The target is an NAD(P)-dependent oxidoreductase from Pseudomonadota, with this sequence: MGFIGTGIMGLPMARRVAGAGYRVAAWNRTRDKAVPLFSVGIEVVGHASEAARDADVVICMLSSGPACDDLLLGDDGIIANMRAGSVLIVMSSIPVETAQRHAGAAAAREIGYLDAPVSGGEKGAQDGTLAIMAGGEVEVFERVRSVLQTMGRPTRIGPAGTGQLAKLVNQ

The starting design is a 72-residue minibinder: MSEEERRRREREKQFYKKTAKAYREFRKRNGNSEDSKEAAKEFLKALAEAFKEQFEGDEGLFEKFIEELLRQ

This is the structural model for those sequences.
Amino acid sequence: MGFIGTGIMGLPMARRVAGAGYRVAAWNRTRDKAVPLFSVGIEVVGHASEAARDADVVICMLSSGPACDDLLLGDDGIIANMRAGSVLIVMSSIPVETAQRHAGAAAAREIGYLDAPVSGGEKGAQDGTLAIMAGGEVEVFERVRSVLQTMGRPTRIGPAGTGQLAKLVNQ
Amino acid sequence: MSEEERRRREREKQFYKKTAKAYREFRKRNGNSEDSKEAAKEFLKALAEAFKEQFEGDEGLFEKFIEELLRQ
């Protein structure tokens, strides 16, 4: 699977996923922030598209909506490099309308989509105890439930965008 | 009352306030149809499940609060 963004939250989350036995290819814009992942045998790739190209699941944990737009939507963006039938999970806290726009872009390429923001901070990410609030189709959520469970306790809230709405309770 | 109890009551109050805000944002986006009300009920149930480990209040009172939101 691909893991995009290994900052303060993403790094421990990627470690949890790999520690559970999933094969992970990781990318971060600032490569130095991905270096600690070598200790858990994660492949660190040079371009975000490399993390997406052969992945059945791509997790995105970036700092903002615009950062997600820049990486997901371009001609050589993450969505453009994902295969039909794969799943994109955006775990960043982003506006509801941004999540819905990303969901539309994924749907146009037959890519499953979840907006799945988290609550629990860096400690929750390290301990694998994040509350994960997922918006998207039931079938898509169930396909990736076990991946999400490596990082915390996932709950499907409703359709795409409702994960971001649920995040409002925690802000 | 103790400082710990005061902090717990404040967290509970903020939880209810934020839940009502999330519900209003959901309804703005989904309308007032009967199908939309059923979707809103499922949304609130999912919120309760997502935050059940953090909830420190009376679950029966929270259920009544949800019912009042849905009635409006």

The binder lays two helices and a loop across a largely hydrophobic patch formed by the target's Met133, Ile157, Leu165, Ala166 and Val169. At the edges, binder Arg29 pairs with target Glu97, while the binder's backbone at Glu49 and Ala50 hydrogen-bonds to target Arg153. Every structure and binding outcome here is computed rather than measured.

## Step 1: Positions 46, 49, 51 and 53

Do the binder swaps Ala46Ser, Glu49Tyr, Phe51His and Glu53Trp raise, lower or preserve binding? They lower predicted binding sharply. Phe51 had rested on the target's Met133, Val169 and Asn170, and Glu53 had formed a salt bridge with target Arg153. The variant cannot be placed reliably, so no single swap can be blamed. The starting design remains the running best.

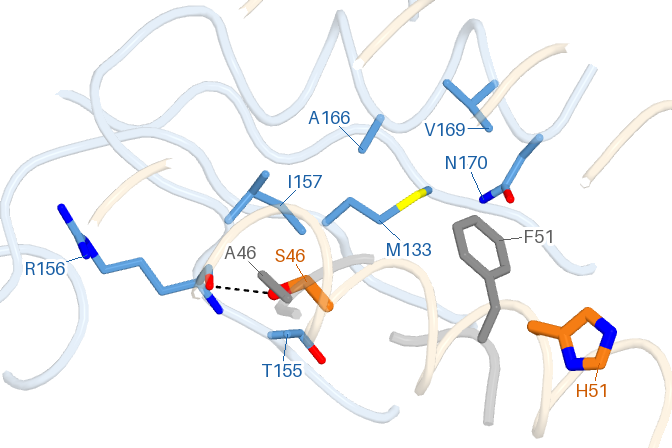
Ala46Ser and Phe51His near target Met133, Ile157 and Val169, with old side chains gray, new ones orange and target residues blue. Here and below, any dashes link polar atoms that lie close in one sampled model; the text counts only contacts that most of the models share.

## Step 2: Positions 25, 50, 51 and 53

What happens to affinity with Glu25Phe, Ala50Thr, Phe51His and Glu53Gln? Predicted affinity falls steeply, and no dependable complex emerges. Like the previous set, this one puts a more polar ring at 51 and removes the charge facing target Arg153. Either could matter, but neither is tested alone.

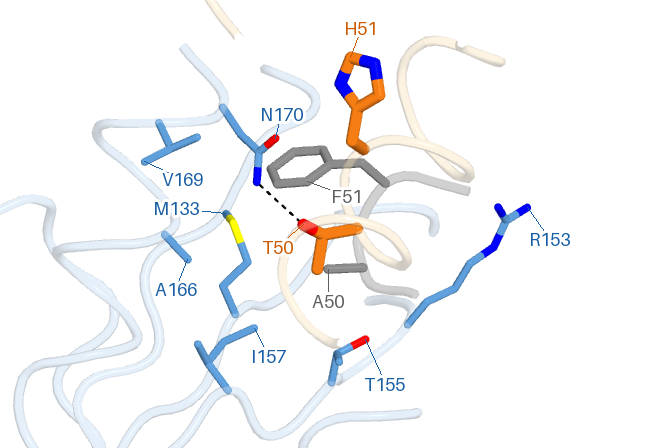
Ala50Thr and Phe51His beside target Met133, Arg153 and Thr155.

## Step 3: Positions 18, 46, 50 and 51

Do Lys18Tyr, Ala46Arg, Ala50Leu and Phe51Glu make the binder stick better? No, modelled binding is far worse, with no trustworthy placement. Burying glutamate against the target's Met133 and Val169 would probably be costly, though the accompanying swaps may contribute. None is kept.

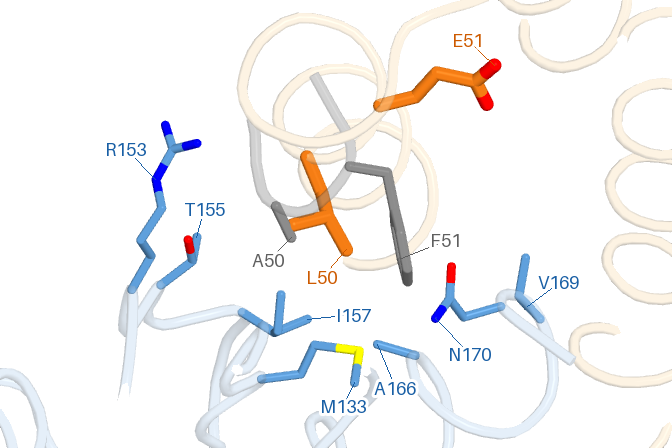
Phe51Glu and Ala50Leu near target Met133, Thr155 and Val169.

## Step 4: Positions 30 and 52

Do Asn30Tyr and Lys52Pro leave affinity unchanged? No, predicted affinity increases greatly, and both swaps enter the running best.

Asn30 had no consistent partner. Tyr30 lies against the target's Pro159 and Thr162 and hydrogen-bonds to its Gln100 and the backbone of its Ala160. Tyrosine suits such a spot, offering a ring for packing and a hydroxyl for polar partners. Position 52 only grazes target Arg153 before and after, so Tyr30 looks the likelier contributor, although proline may help by stiffening the loop. The gain comes despite the loss of binder Glu53's salt bridge.

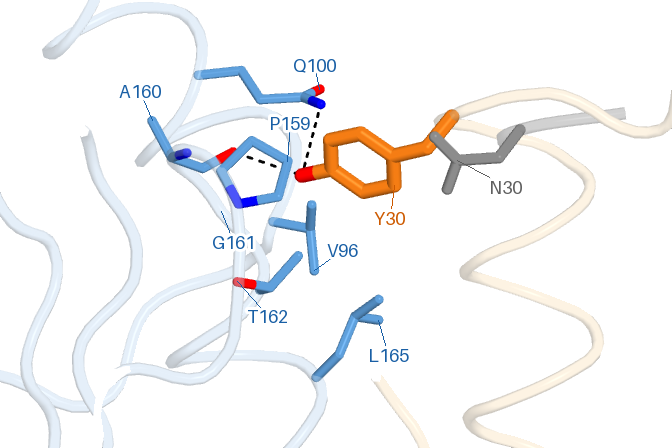
Asn30Tyr among target Gln100, Pro159, Ala160 and Thr162.

## Step 5: Positions 26, 30, 43 and 52

Is binding better after Phe26Leu, Tyr30Phe, Phe43Leu and Pro52Leu, or not? It is predicted to be much worse, and the binder's position becomes uncertain. The swaps remove Tyr30's hydroxyl and shrink the side chains at 26 and 43, which covered target Thr162 and Leu165. Lost hydrogen bonds and looser packing are both plausible causes.

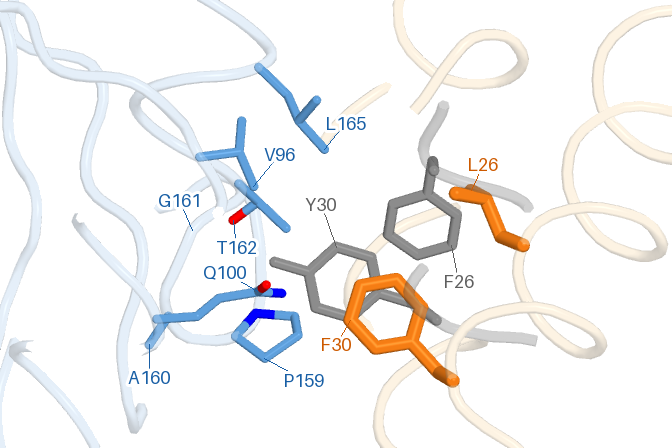
Tyr30Phe and Phe26Leu near target Gln100, Thr162 and Leu165.

## Step 6: Positions 46 and 49

What consequence do Ala46Leu and Glu49Asp have? Computed binding becomes much weaker. Leu46 still touches target Ile157, but the shorter Asp49 loses target Thr155, as does binder Ala50. The helix end may have shifted, and a new hydrogen bond from binder Gln54 to target Asn170 does not compensate.

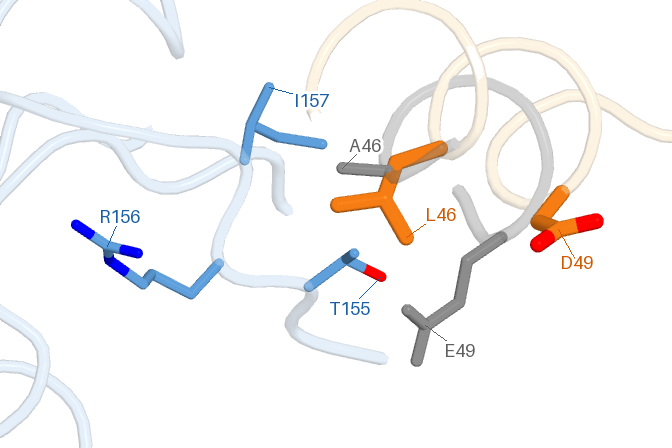
Ala46Leu and Glu49Asp alongside target Thr155, Arg156 and Ile157.

## Step 7: Positions 16, 18, 47 and 56

Do Tyr16Lys, Lys18Arg, Leu47Ile and Glu56Gly raise, lower or preserve binding? They raise it in the prediction, and all four are carried forward. Arg18 hydrogen-bonds to the target backbone at Val169, whereas lysine used Gln171. Ile47 keeps leucine's contacts with target Ala166 and Val169, and positions 16 and 56 have no lasting contact. These modest differences do not single out a cause.

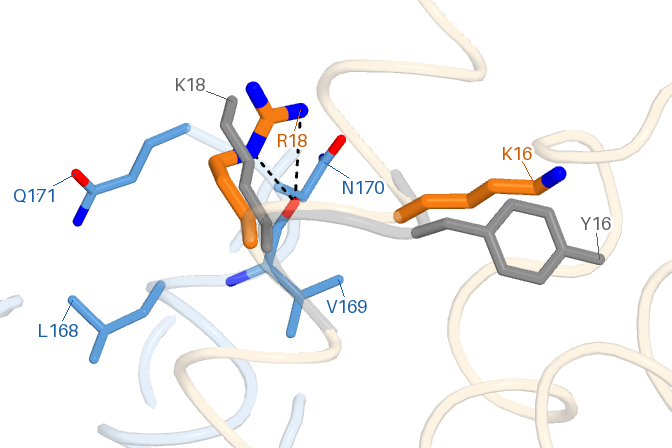
Lys18Arg and Tyr16Lys, shown with target Val169 and Gln171.

## Step 8: Positions 43 and 54

What happens to affinity when Phe43Leu and Gln54Trp are introduced? Modelled affinity falls a long way. Leu43 still meets target Ile157 and Thr162 but no longer reaches Leu165, suggesting that the phenyl ring is needed to span this patch. Trp54 also gives up glutamine's faint contact with target Asn170 and may share the blame.

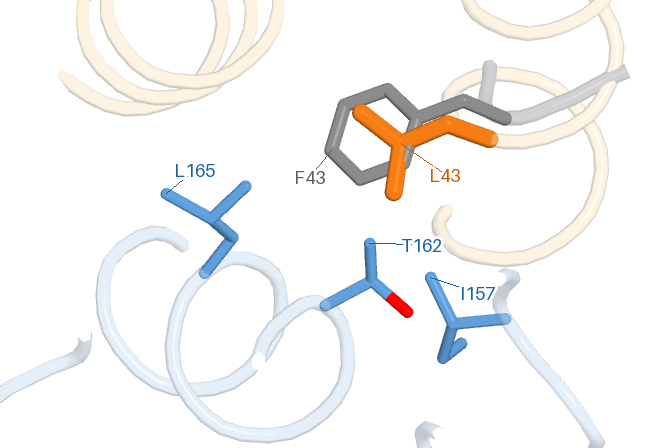
Phe43Leu beside target Ile157, Thr162 and Leu165.

## Step 9: Positions 18 and 50

Do Arg18Gln and Ala50Trp make the binder stick better? No, they make predicted binding far worse. Gln18 loses the hydrogen bond to target Val169. Trp50 reaches the target's Ala131, Met133 and Ala166, but the binder's backbone bonds to target Arg153 vanish, and binder Phe51 comes off Met133. The large ring seems to gain contacts at its neighbours' expense.

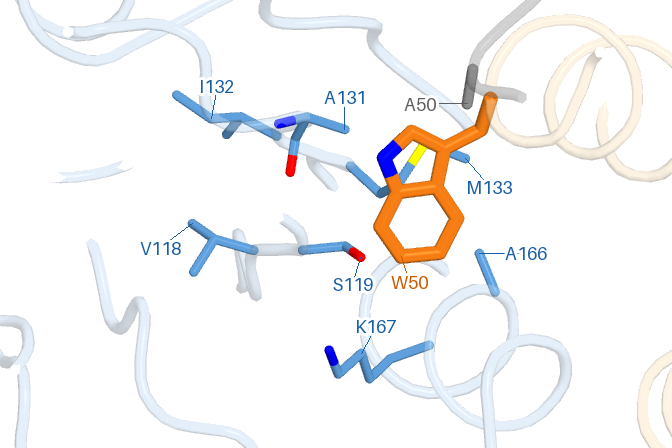
Ala50Trp near target Ala131, Met133 and Ala166.

## Step 10: Positions 47 and 50

Do Ile47Leu and Ala50Ile leave affinity intact? No, computed affinity drops. Position 47 keeps the same partners, while Ile50 presses against target Met133, Thr155 and Ile157. Again the backbone at 49 and 50 lets go of target Arg153, which suggests that alanine's fit matters more than extra hydrophobic surface.

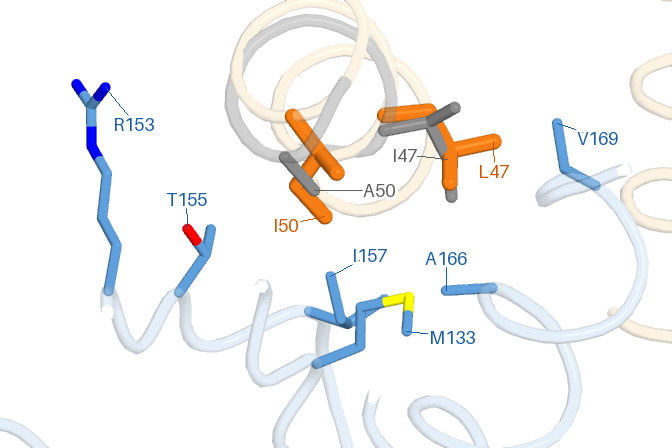
Ala50Ile and Ile47Leu with target Met133, Arg153, Ile157 and Val169.

## Step 11: Positions 25, 30, 46 and 49

Is binding better after Glu25Asp, Tyr30Leu, Ala46Ser and Glu49Phe? It is predicted to be far worse, without a credible bound arrangement. Leucine cannot reproduce Tyr30's hydrogen bonds to target Gln100 and Ala160. However, the other replaced residues also touched the target, at Leu165, Ile157 and Thr155, so the cause stays open.

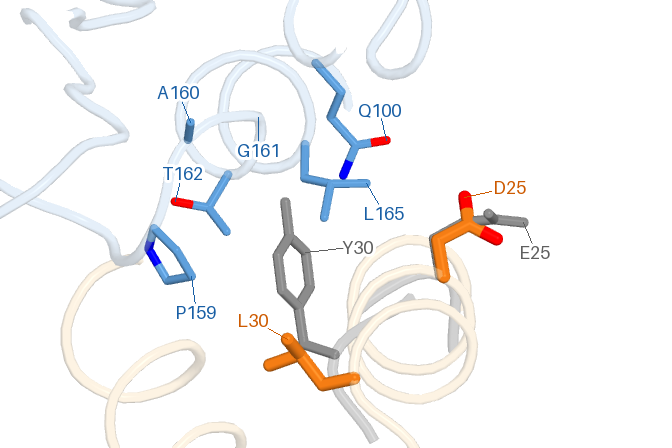
Tyr30Leu and Glu25Asp near target Gln100, Ala160 and Leu165.

## Step 12: Positions 45 and 60

What consequence do Lys45Glu and Gly60Ala have for binding? Essentially none is predicted. Neither position engages the target steadily before or after, which probably explains why even a charge reversal is tolerated. The running best stays as it was.

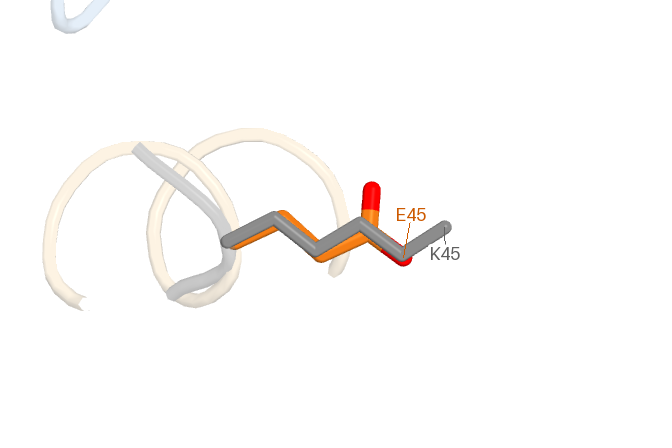
Lys45Glu, with no target residue close enough to draw.

## Step 13: Positions 15 and 22

Do Phe15Ile and Ala22Met raise, lower or preserve binding? They lower modelled binding. Ile15 loses phenylalanine's contact with target Val169. Met22 now leans on that valine, which alanine only brushed, while binder Arg18 leaves it to bond with target Asn170. The rearranged group apparently holds this part of the target less well.

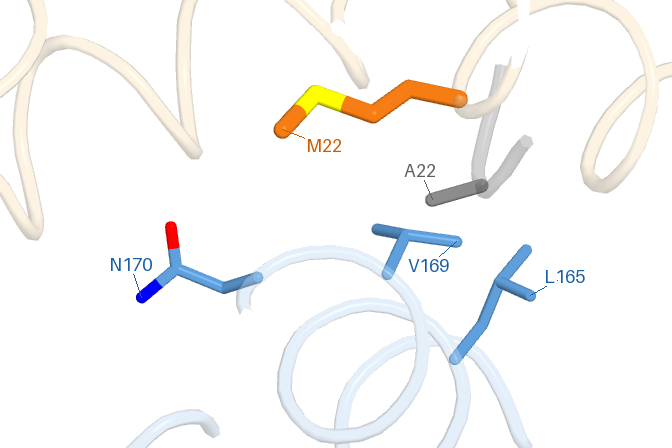
Ala22Met beside target Leu165, Val169 and Asn170.

## Step 14: Positions 18 and 49

What happens to affinity with Arg18Met and Glu49Asp? Predicted affinity holds about steady, and neither swap is adopted. Met18 trades a hydrogen bond for added packing on target Leu168. Asp49 loses target Thr155 but keeps its backbone bond to Arg153. Since aspartate is tolerated here, Ala46Leu becomes the stronger suspect in step 6, although the surrounding sequence differs.

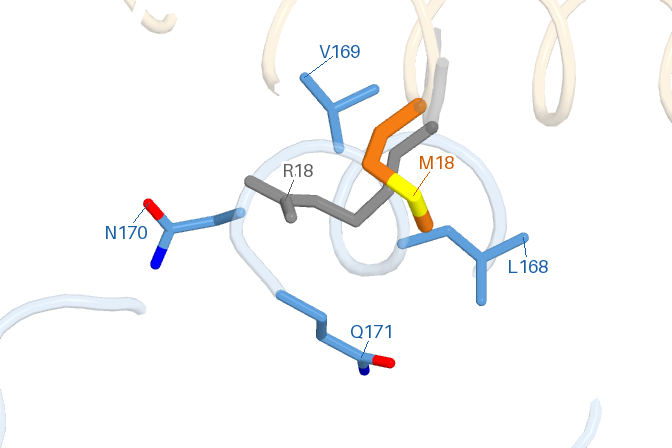
Arg18Met near target Leu168, Val169 and Gln171.

## Step 15: Positions 46 and 49

Do Ala46His and Glu49Arg make the binder stick better? No, computed binding gets worse. His46 adds hydrogen bonds to the target backbone at Arg156 and Ile157, but Arg49 loses the backbone bond to target Arg153 and scarcely reaches Thr155. Placing a positive charge near the target's arginines may also be unfavorable.

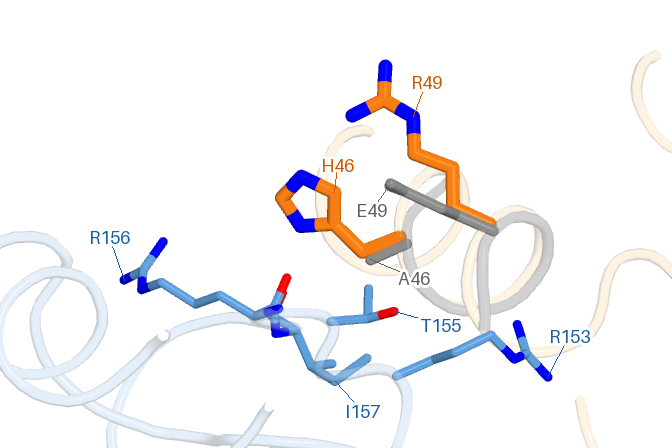
Ala46His and Glu49Arg along target Arg153, Thr155, Arg156 and Ile157.

## Step 16: Positions 12 and 62

Do Glu12Tyr and Phe62Pro leave affinity unchanged? No, predicted affinity increases, and both join the running best. Neither position has a regular target partner before or after, and the only gain is binder Pro52 settling against target Arg153. The contacts do not really explain this result.

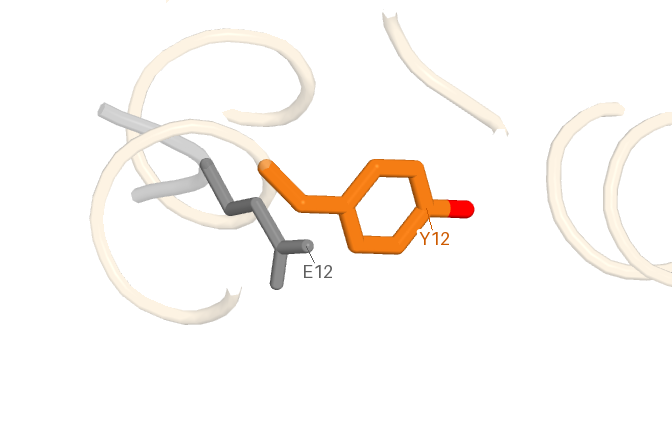
Glu12Tyr, with no target residue within drawing range.

## Step 17: Positions 18 and 50

Is binding better after Arg18His and Ala50Arg, or not? The prediction is that it's worse. His18 keeps its packing but loses the hydrogen bond to target Val169. Arg50 bonds to target Thr155 and the backbone of Arg153, yet brings its positive charge close to that arginine's. Binder Glu49 and Pro52 both lose hold of Arg153, so repulsion and a disturbed fit may each contribute.

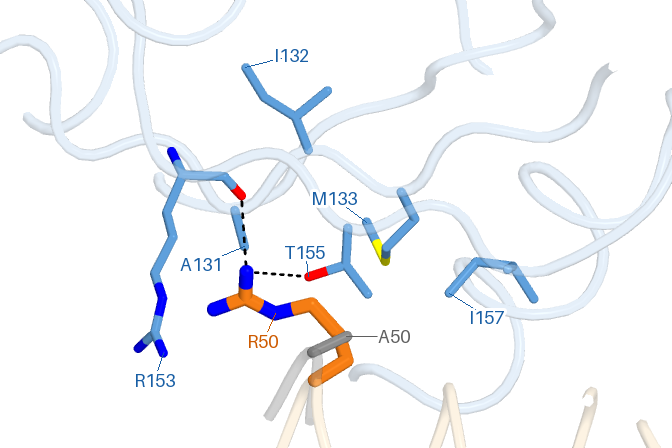
Ala50Arg among target Ala131, Met133, Arg153 and Thr155.

## Step 18: Positions 50 and 51

What consequence do Ala50Gly and Phe51Trp have? Modelled binding becomes much weaker. Neither new residue stays in touch with the target, and binder Glu49 and Pro52 release target Arg153. Glycine may loosen the helix end, and tryptophan may be too large for phenylalanine's place.

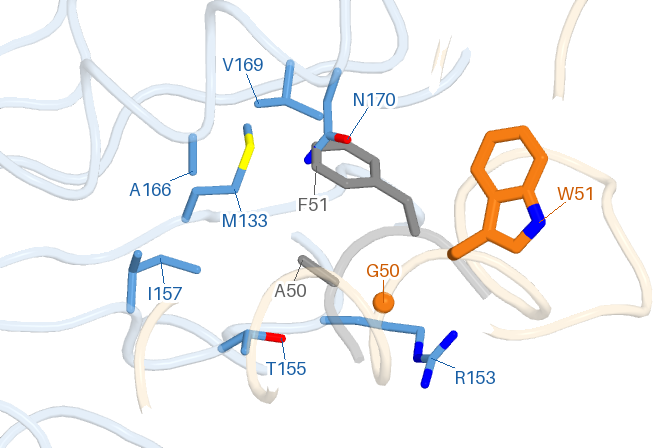
Phe51Trp and Ala50Gly near target Met133, Arg153 and Val169.

## What this target wants

The overall best is the design from step 16, predicted to bind far better than the start. It carries Glu12Tyr, Tyr16Lys, Lys18Arg, Asn30Tyr, Leu47Ile, Lys52Pro, Glu56Gly and Phe62Pro.

Its sequence is: MSEEERRRRERYKQFKKRTAKAYREFRKRYGNSEDSKEAAKEFLKAIAEAFPEQFGGDEGLPEKFIEELLRQ

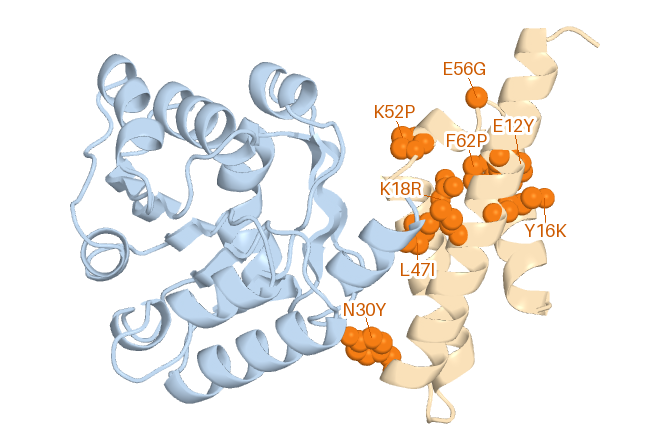
The whole final complex, with the target pale blue, the binder pale orange and side chains that differ from the start as orange spheres.

The predictions favor a closely fitted hydrophobic centre. Binder phenylalanines at 15, 26, 43 and 51 cover the target's Met133, Ile157, Leu165 and Val169, with isoleucine or leucine at 47 against its Ala166 and Val169. Around the rim, they favor tyrosine at 30 to link target Gln100 with the Pro159 loop, and the best design retains Arg29 opposite target Glu97. Binder position 18 suits a long side chain such as arginine, with methionine apparently tolerated.

They also favor alanine at binder positions 46 and 50, with the backbone at 49 and 50 bonded to target Arg153. Every design that replaced either alanine fared worse, even when it gained contacts. Because swaps always came in groups, these preferences are inferences, but the predictions argue against resizing those alanines, shrinking the interface phenylalanines, removing Tyr30's hydroxyl, making position 51 polar or bulkier, and adding positive charge beside target Arg153.